A phenylalanine on one of the target's helices, with a tyrosine a turn away, marked this binding site. The target was a VapC family toxin from a type II toxin-antitoxin system of Eubacteriales, and the binder was a nanobody. All structures and binding effects described here were computed, and none was measured.

Target sequence: MCLDNNIEIVTSTITVEEYLVFPYASGRMEFADNFKRFIAYINIQVIEIDCEIAEQAAKIRGKFKHFKAMDSLQIAEAKVSKCDMFFTNDKQLKQEKELPCMTMDDL

Starting nanobody: QVQLQESGGGLVQAGGSLRLSCKASGITLSNYIVTWYRQAPGKERELVALIFPSGRAITVDSVKGRFTISRDNVQNTVYLEMNNLKPEDTAVYYCNAYNFRINREYWGQGTQVTVSS

The predicted pose of the binder on its target:
């Protein structure tokens, strides 16, 4: 059952990696399967990091010392995609007023 | 036994308003993503709005500004407030509750909304 709608929910390959660490470390692969099913169910777009995103992330880190590389890459992905909602594991990114973010806590 | 019961549908003239309710028994809706879908005759079921356990809500562009989804955890109920209704909103509206962590999904039976010109 796929959503066919105008909602653009986007996430990073970084978020996918971060979520999947626990299932692989613990052998609890049902959590990985359920997460992948969830991604498909609400039609979340998983965005890879390309050169455009990397350059935007570099600009962000150049201006703002408190962002680490992973934070700036995710902010860049959210800005470049112009998404309605950006799904992240980083609660610090929810505090960024320019980003429409949600986390696992929202789920 | 888990049940989702939709109510509040009916016949309304264009420009009118309705409030749909999805009341649950057997589960605590605050732990579920609750989604309103609709299906017009001969068409595929489509998402209208959803609300996450946190209370964050998303609506599709075609109803943005007209429909509002909300949650009342005390009543174990999710609402769809529909304003400025149009004939193209005519459909059976379904409530869905989904918790991906435990892979549990439940559907209501649907409530008919008919918007006359």
């Amino acid at each position: 059952m796929c959503l066919d709608n105008n909602i653009e929910i986007v996430t990073s390959t970084i978020t996918v990696e971060e979520y999947l660490v626990f299932p692989y470390a613990s052998g609890r692969m049902e959590f990985a399967d359920n997460f992948k099913r969830f991604i498909a169910y609400i039609n979340i777009q998983v965005i890879e990091i390309d050169c455009e995103i990397a350059e935007q992330a570099a600009k962000i880190r150049g201006k703002f010392k408190h962002f680490k590389a992973m934070d700036s890459l995710q902010i860049a992905e959210a800005k470049v995609s112009k998404c309605d909602m950006f799904f992240t594991n980083d609660k610090q990114l929810k505090q960024e007023k320019e980003l429409p973010c949600m986390t696992m806590d929202d789920l | 036994q888990v049940q989702l019961q939709e109510s509040g549908g009916g016949l309304v003239q264009a420009g009118g308003s309705l409030r749909l309710s999805c009341k649950a028994s057997g589960i605590t809706l605050s732990n579920y993503i609750v989604t309103w879908y609709r299906q017009a005759p001969g068409k595929e079921r489509e998402l209208v709005a959803l609300i996450f356990p946190s209370g964050r809500a998303i609506t599709v562009d075609s109803v943005k500004g007209r429909f509002t989804i909300s949650r009342d955890n005390v009543q174990n109920t999710v609402y769809l407030e529909m304003n400025n209704l149009k004939p193209e909103d005519t459909a059976v509206y379904y409530c869905n509750a989904y918790n991906f962590r435990i892979n549990r999904e439940y559907w209501g039976q649907g409530t008919q909304v008919t918007v006359s010109s």

Numbering runs sequentially along each chain rather than following an antibody scheme. Each step mutated the parent sequence, meaning the best nanobody up to that point.

## Step 1: Y98H+R101W

In the binder's CDR3, Y98 lay against the target's helical aromatics, F38 and Y41. Binder R101 touched target L107 and hydrogen-bonded with N34 and the backbones of M104 and L107. The double mutant came out far behind in the prediction, with no reliable pose. Tryptophan probably could not reproduce arginine's polar links, but either mutation could have been responsible.

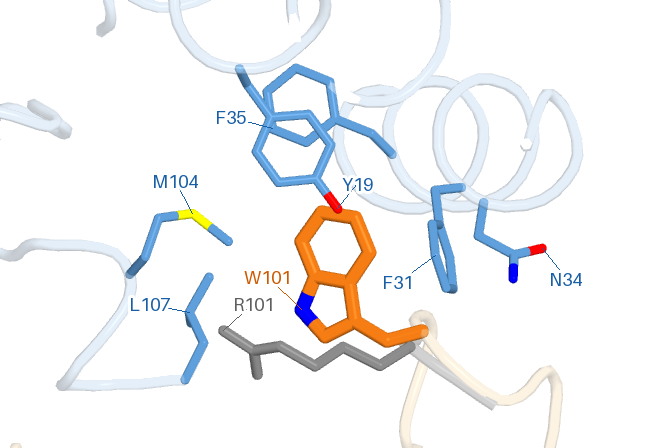
R101W overlaid on the parent pose, with the old side chain gray, the new one orange, and target residues including N34, M104 and L107 blue. These views use one predicted model apiece and draw its polar contacts as dashes; the description keeps to bonds found in a majority of the models.

## Step 2: Y98I+F100Y

Binder Y98 rested on target F38 and Y41, while F100 sat among target F35, F38, M104 and L107, its backbone bonded to N34. The result was a large predicted loss, and the complex could not be modelled confidently. Burying a hydroxyl at 100 or removing the ring at 98 might each have been costly.

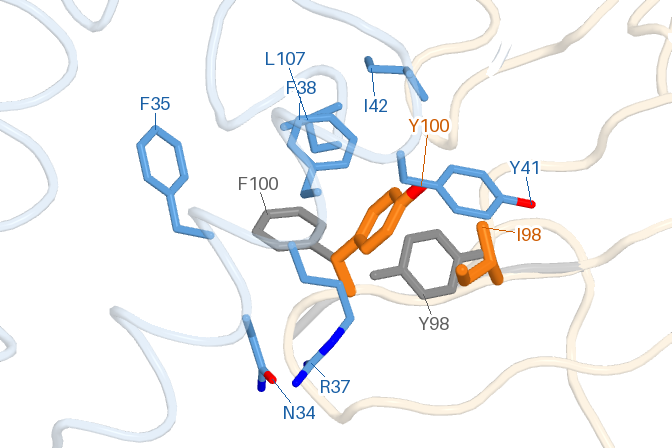
F100Y and Y98I overlaid on the parent pose, near target F35, F38, Y41 and L107.

## Step 3: F100L

Binder F100, which filled the pocket between target F35, F38, M104 and L107, became leucine. This variant was predicted to bind more weakly. Leucine reached only target R37 and F38, and the neighbouring binder R101 lost its bonds to N34 and M104. Despite some new contacts elsewhere, the smaller side chain apparently could not span the pocket.

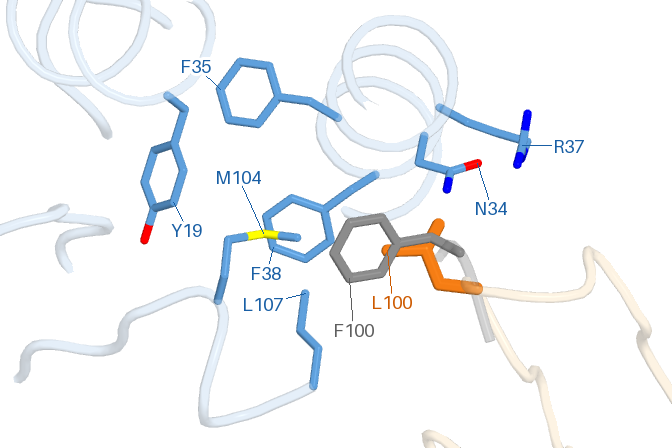
F100L among target F35, R37, F38, M104 and L107.

## Step 4: I33L

I33, in the binder's CDR1, leaned on target F38. Predicted binding was essentially unchanged with leucine, and the parent stayed. L33 only grazed target I42, while binder I58 picked up M85. The contact between position 33 and F38 seemed dispensable.

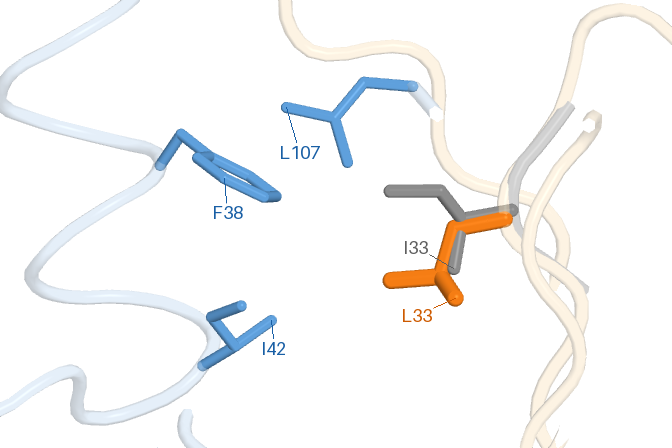
I33L near target F38, I42 and L107.

## Step 5: E105R

The binder's CDR3 glutamate E105 hydrogen-bonded to target Y41. Arginine in its place came out far behind in the prediction and gave no dependable pose. Reversing the charge probably removed an acceptor for the tyrosine hydroxyl, though that alone may not explain so large an effect.

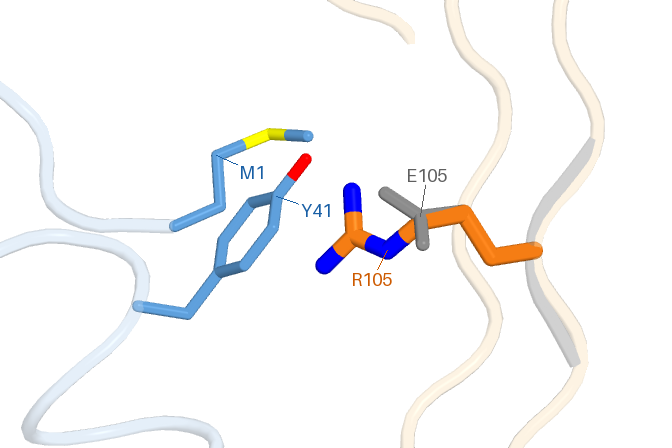
E105R overlaid on the parent pose, beside target M1 and Y41.

## Step 6: S54Y

S54, in the binder's CDR2, held target D106 through packing and hydrogen bonds, including a backbone pairing. Tyrosine brought a predicted loss. It still touched D106 but made no hydrogen bonds to it, suggesting that the bulky ring displaced the loop from this acidic stretch.

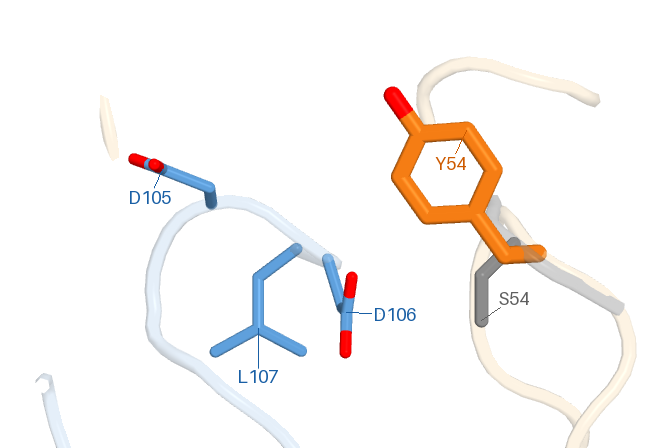
S54Y beside target D105, D106 and L107.

## Step 7: Y98L

Binder Y98, the ring bridging target F38 and Y41, was replaced with leucine. The mutant was predicted to bind more weakly. L98 kept only Y41, and binder R101 let go of target L107, although binder F52 and F100 gained contacts. The broad ring may have helped to position CDR3.

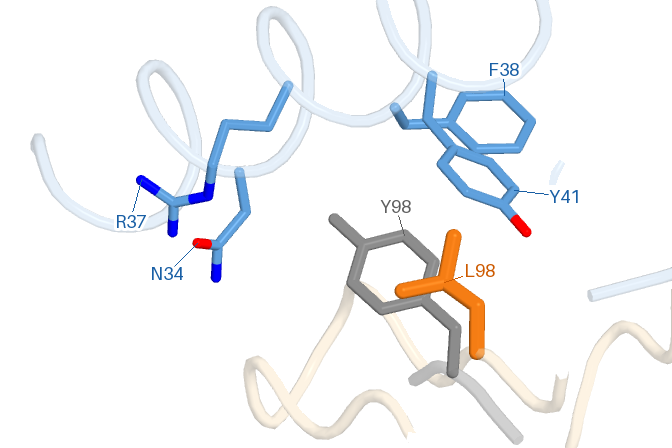
Y98L facing target N34, R37, F38 and Y41.

## Step 8: F100E

Here glutamate replaced binder F100, whose ring touched target F35, F38, M104 and L107. A large predicted loss followed, with no trustworthy pose. A carboxylate would have given up its water and found little compensation among these nonpolar residues, a likely reason it fared worse than leucine.

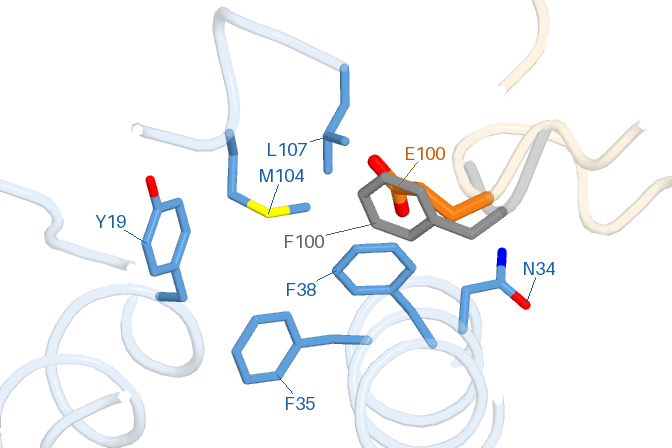
F100E among target F35, F38, M104 and L107.

## Step 9: I33P+N103R

Binder I33 contacted target F38, and N103 in CDR3 just brushed target N34 and R37. Together the mutations came out far behind in the prediction, and no convincing pose emerged. Proline may have distorted CDR1, or the new arginine may have been repelled by target R37.

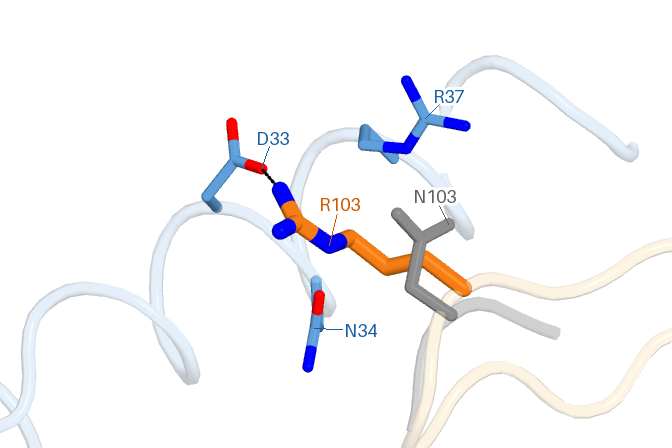
N103R near target D33, N34 and R37.

## Step 10: T59S

T59, in the binder's CDR2, made only glancing contact with target I7. Serine left the prediction about level, so the parent was retained. S59 had no consistent target partner, while binder I58 again reached M85. The missing methyl group had probably contributed little.

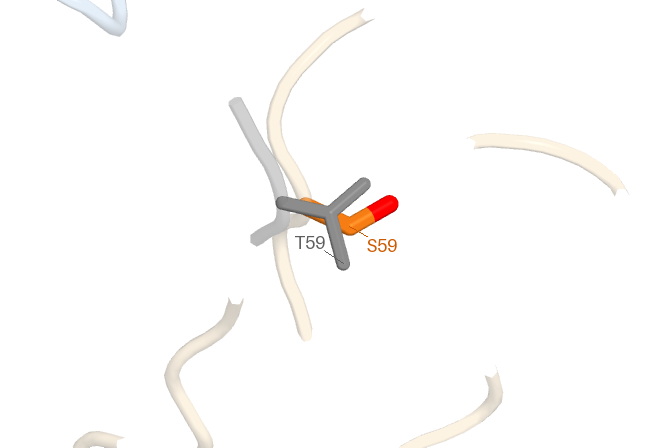
T59S, with no target residue close enough to be drawn.

## Step 11: R56Y+R101L

Binder R56, in CDR2, lay along target M85 and bonded to the backbone of C101, while binder R101 linked target N34, M104 and L107. This pair was predicted to bind far more weakly and could not be placed with confidence. Leucine could not supply arginine's side-chain hydrogen bonds, but tyrosine's bulk at 56 may also have mattered.

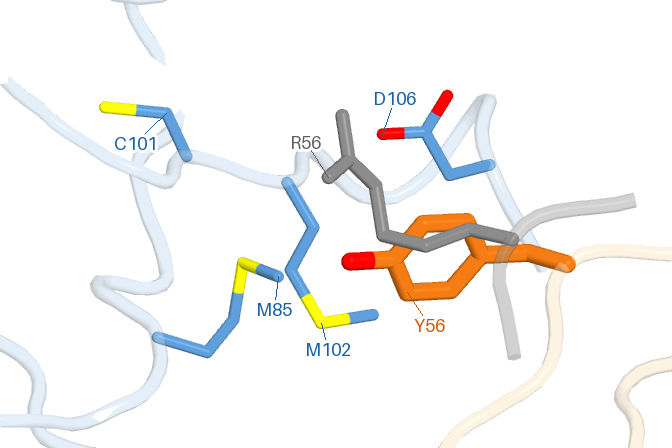
R56Y near target M85, C101, M102 and D106.

## Step 12: S54K

Binder S54, hydrogen-bonded to target D106, became lysine. The change produced a predicted gain and was carried forward. K54 kept the backbone pairing with D106 and added a bond to the backbone of target D105. Binder I33 gained target Y41, and framework L47 made backbone bonds to D4 and N6, although F100 lost F35 and R101 lost its bonds to N34 and M104. Unlike tyrosine, a flexible, positive side chain probably suited this acidic stretch, even without a salt bridge.

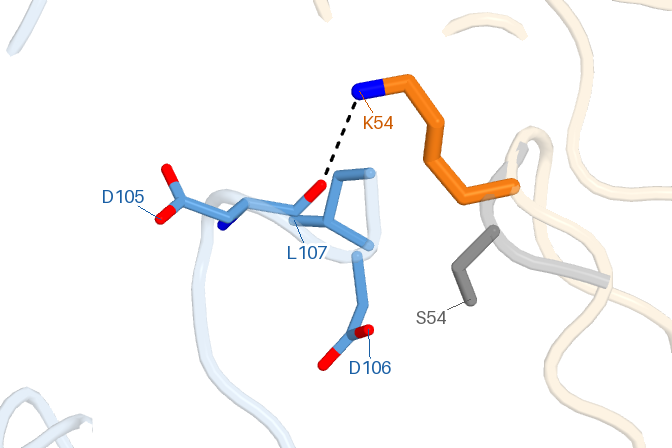
S54K alongside target D105, D106 and L107.

## Step 13: T35V+R56I

In the parent, now carrying K54, binder T35 in CDR1 touched target L3, and R56 contacted target M85 and the backbone of C101. The double mutant came out ahead in the prediction and became the parent sequence. I56 settled against target M102 and D106, whereas V35 only skimmed Y41. Binder L47 lost its bond to target N6, and E105 lost contact with M1. Nonpolar packing on methionine was a plausible benefit, but neither mutation was tested alone.

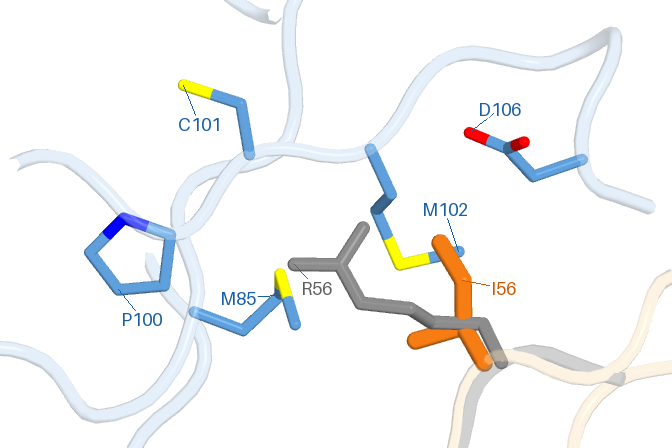
R56I among target M85, C101, M102 and D106.

## Step 14: N96M+F100N

Binder N96, in CDR3, hydrogen-bonded to target Y41. F100 by now touched target N34, R37, F38, M104 and L107, with a backbone bond to R37. Replacing both gave a predicted loss. M96 merely rested on Y41, N100 retained only F38, and the nanobody shifted toward target I42. A poorly filled pocket would fit the earlier results at 100, though the lost bond at 96 may have contributed.

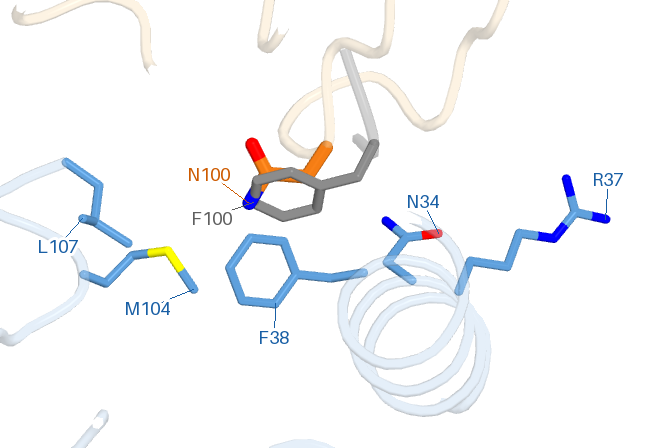
F100N near target R37, F38, M104 and L107.

## Step 15: R101K

Binder R101 lay against target N34 and bonded to the backbone of L107. With lysine, the nanobody was predicted to bind more weakly. K101 made only faint contact with target N34, R37 and L107, and binder K54 lost its backbone pairing with D106. Since the charge was preserved, arginine's reach and its broad hydrogen-bonding group were probably what counted.

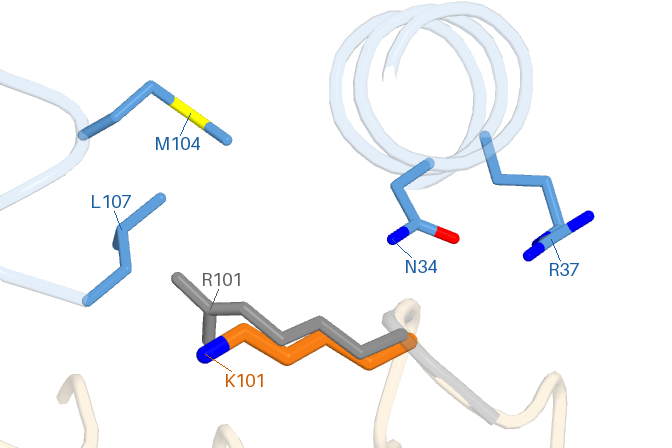
R101K near target N34, R37, M104 and L107.

## Step 16: L50Y

L50, in the binder's CDR2, lightly touched target L3 and I7. Tyrosine fell far behind in the prediction. It met target I9 and I42 and bonded to the I42 backbone, but the pose moved, separating binder I33 from Y41 and L47 from I7, and breaking the backbone pairing of K54 with D106. The larger ring seemed to gain its own contacts by prying others apart.

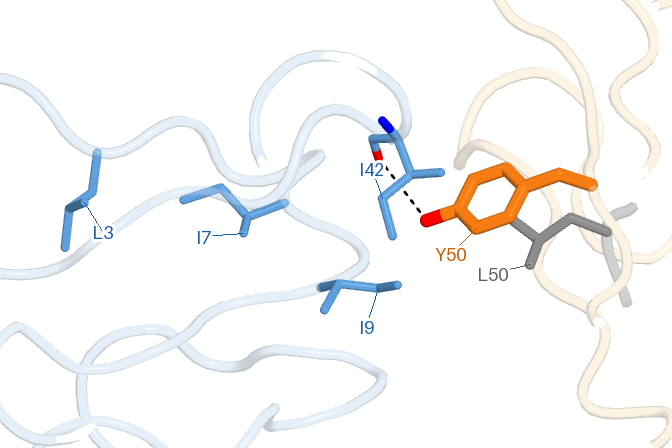
L50Y among target L3, I7, I9 and I42.

## Step 17: P53N

The binder's CDR2 proline P53 rested on target L107. The asparagine variant was predicted to bind more tightly and was adopted as the parent. N53 touched the same leucine, while binder L50 closed onto target I7 and L47 regained its backbone bond to N6. The local contacts did not explain the gain, but removing proline's constraint may have let the loop seat better.

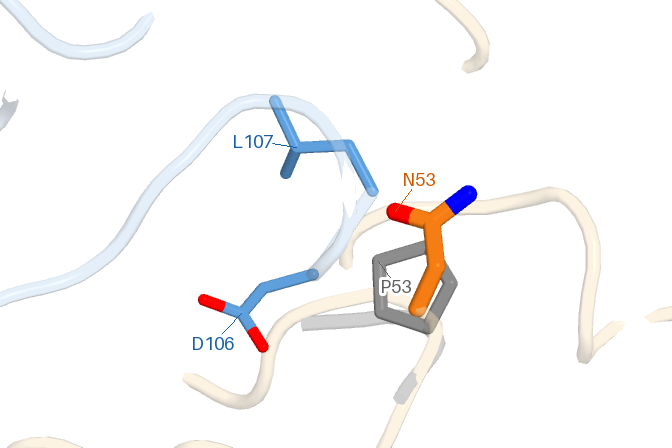
P53N beside target D106 and L107.

## Step 18: N53W+N103K

Binder N53 contacted target L107, and binder N103 lay against target R37. The combination caused a large predicted loss, leaving no credible pose. Tryptophan may have crowded L107, or lysine may have been repelled by R37, as suspected for arginine in step 9. The effects could not be separated.

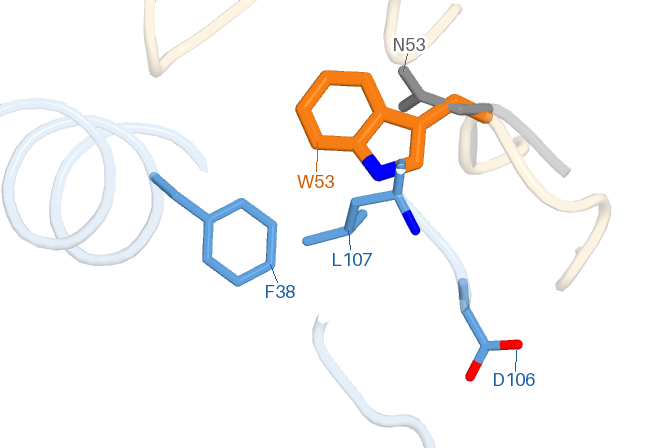
N53W overlaid on the parent pose, near target F38, D106 and L107.

## What the predictions favor

The best design came from step 17 and carried T35V+P53N+S54K+R56I. It had a confidently modelled interface and was predicted to bind far more tightly than the starting nanobody.

Final nanobody: QVQLQESGGGLVQAGGSLRLSCKASGITLSNYIVVWYRQAPGKERELVALIFNKGIAITVDSVKGRFTISRDNVQNTVYLEMNNLKPEDTAVYYCNAYNFRINREYWGQGTQVTVSS

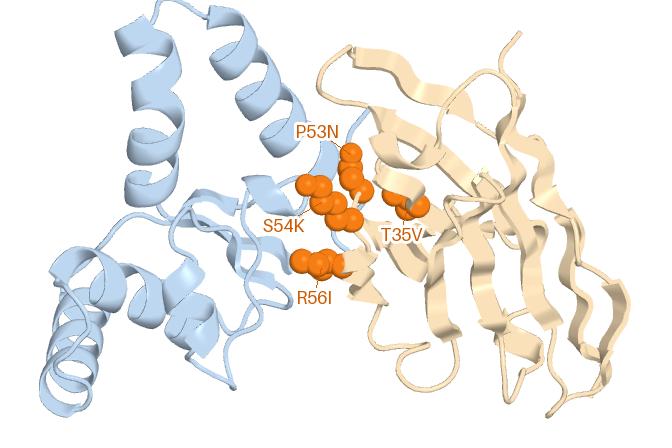
The whole final complex, with the target pale blue, the binder pale orange, and side chains that differ from the start as orange spheres.

At the target's helical face, the predictions favored keeping the binder's CDR3 intact. F100 supplied an unsubstituted aromatic ring between target F38, M104 and L107, Y98 lay on Y41, and R101 reached the backbone of L107. N96 and E105 offered polar groups near Y41, although only N96 still bonded to it in the final model.

Along the target's C-terminal stretch, the predictions favored asparagine over proline at binder position 53 and a flexible, positive lysine at 54, beside D105 and D106. Isoleucine at 56 covered target M102, though it was favored only together with V35. Nonpolar binder residues V35, L47, L50 and I58 covered the patch formed by target L3, I7, I9 and M85. Conservative changes at 33 and 59 made little difference.

The predictions argued against a smaller or acidic residue at 100, leucine at 98, lysine at 101, charge reversal at 105, and tyrosine at 50 or 54. Positive charge at 103, near target R37, and large rings at 53, 56 or 101 were also suspect, but appeared only in combination with other mutations.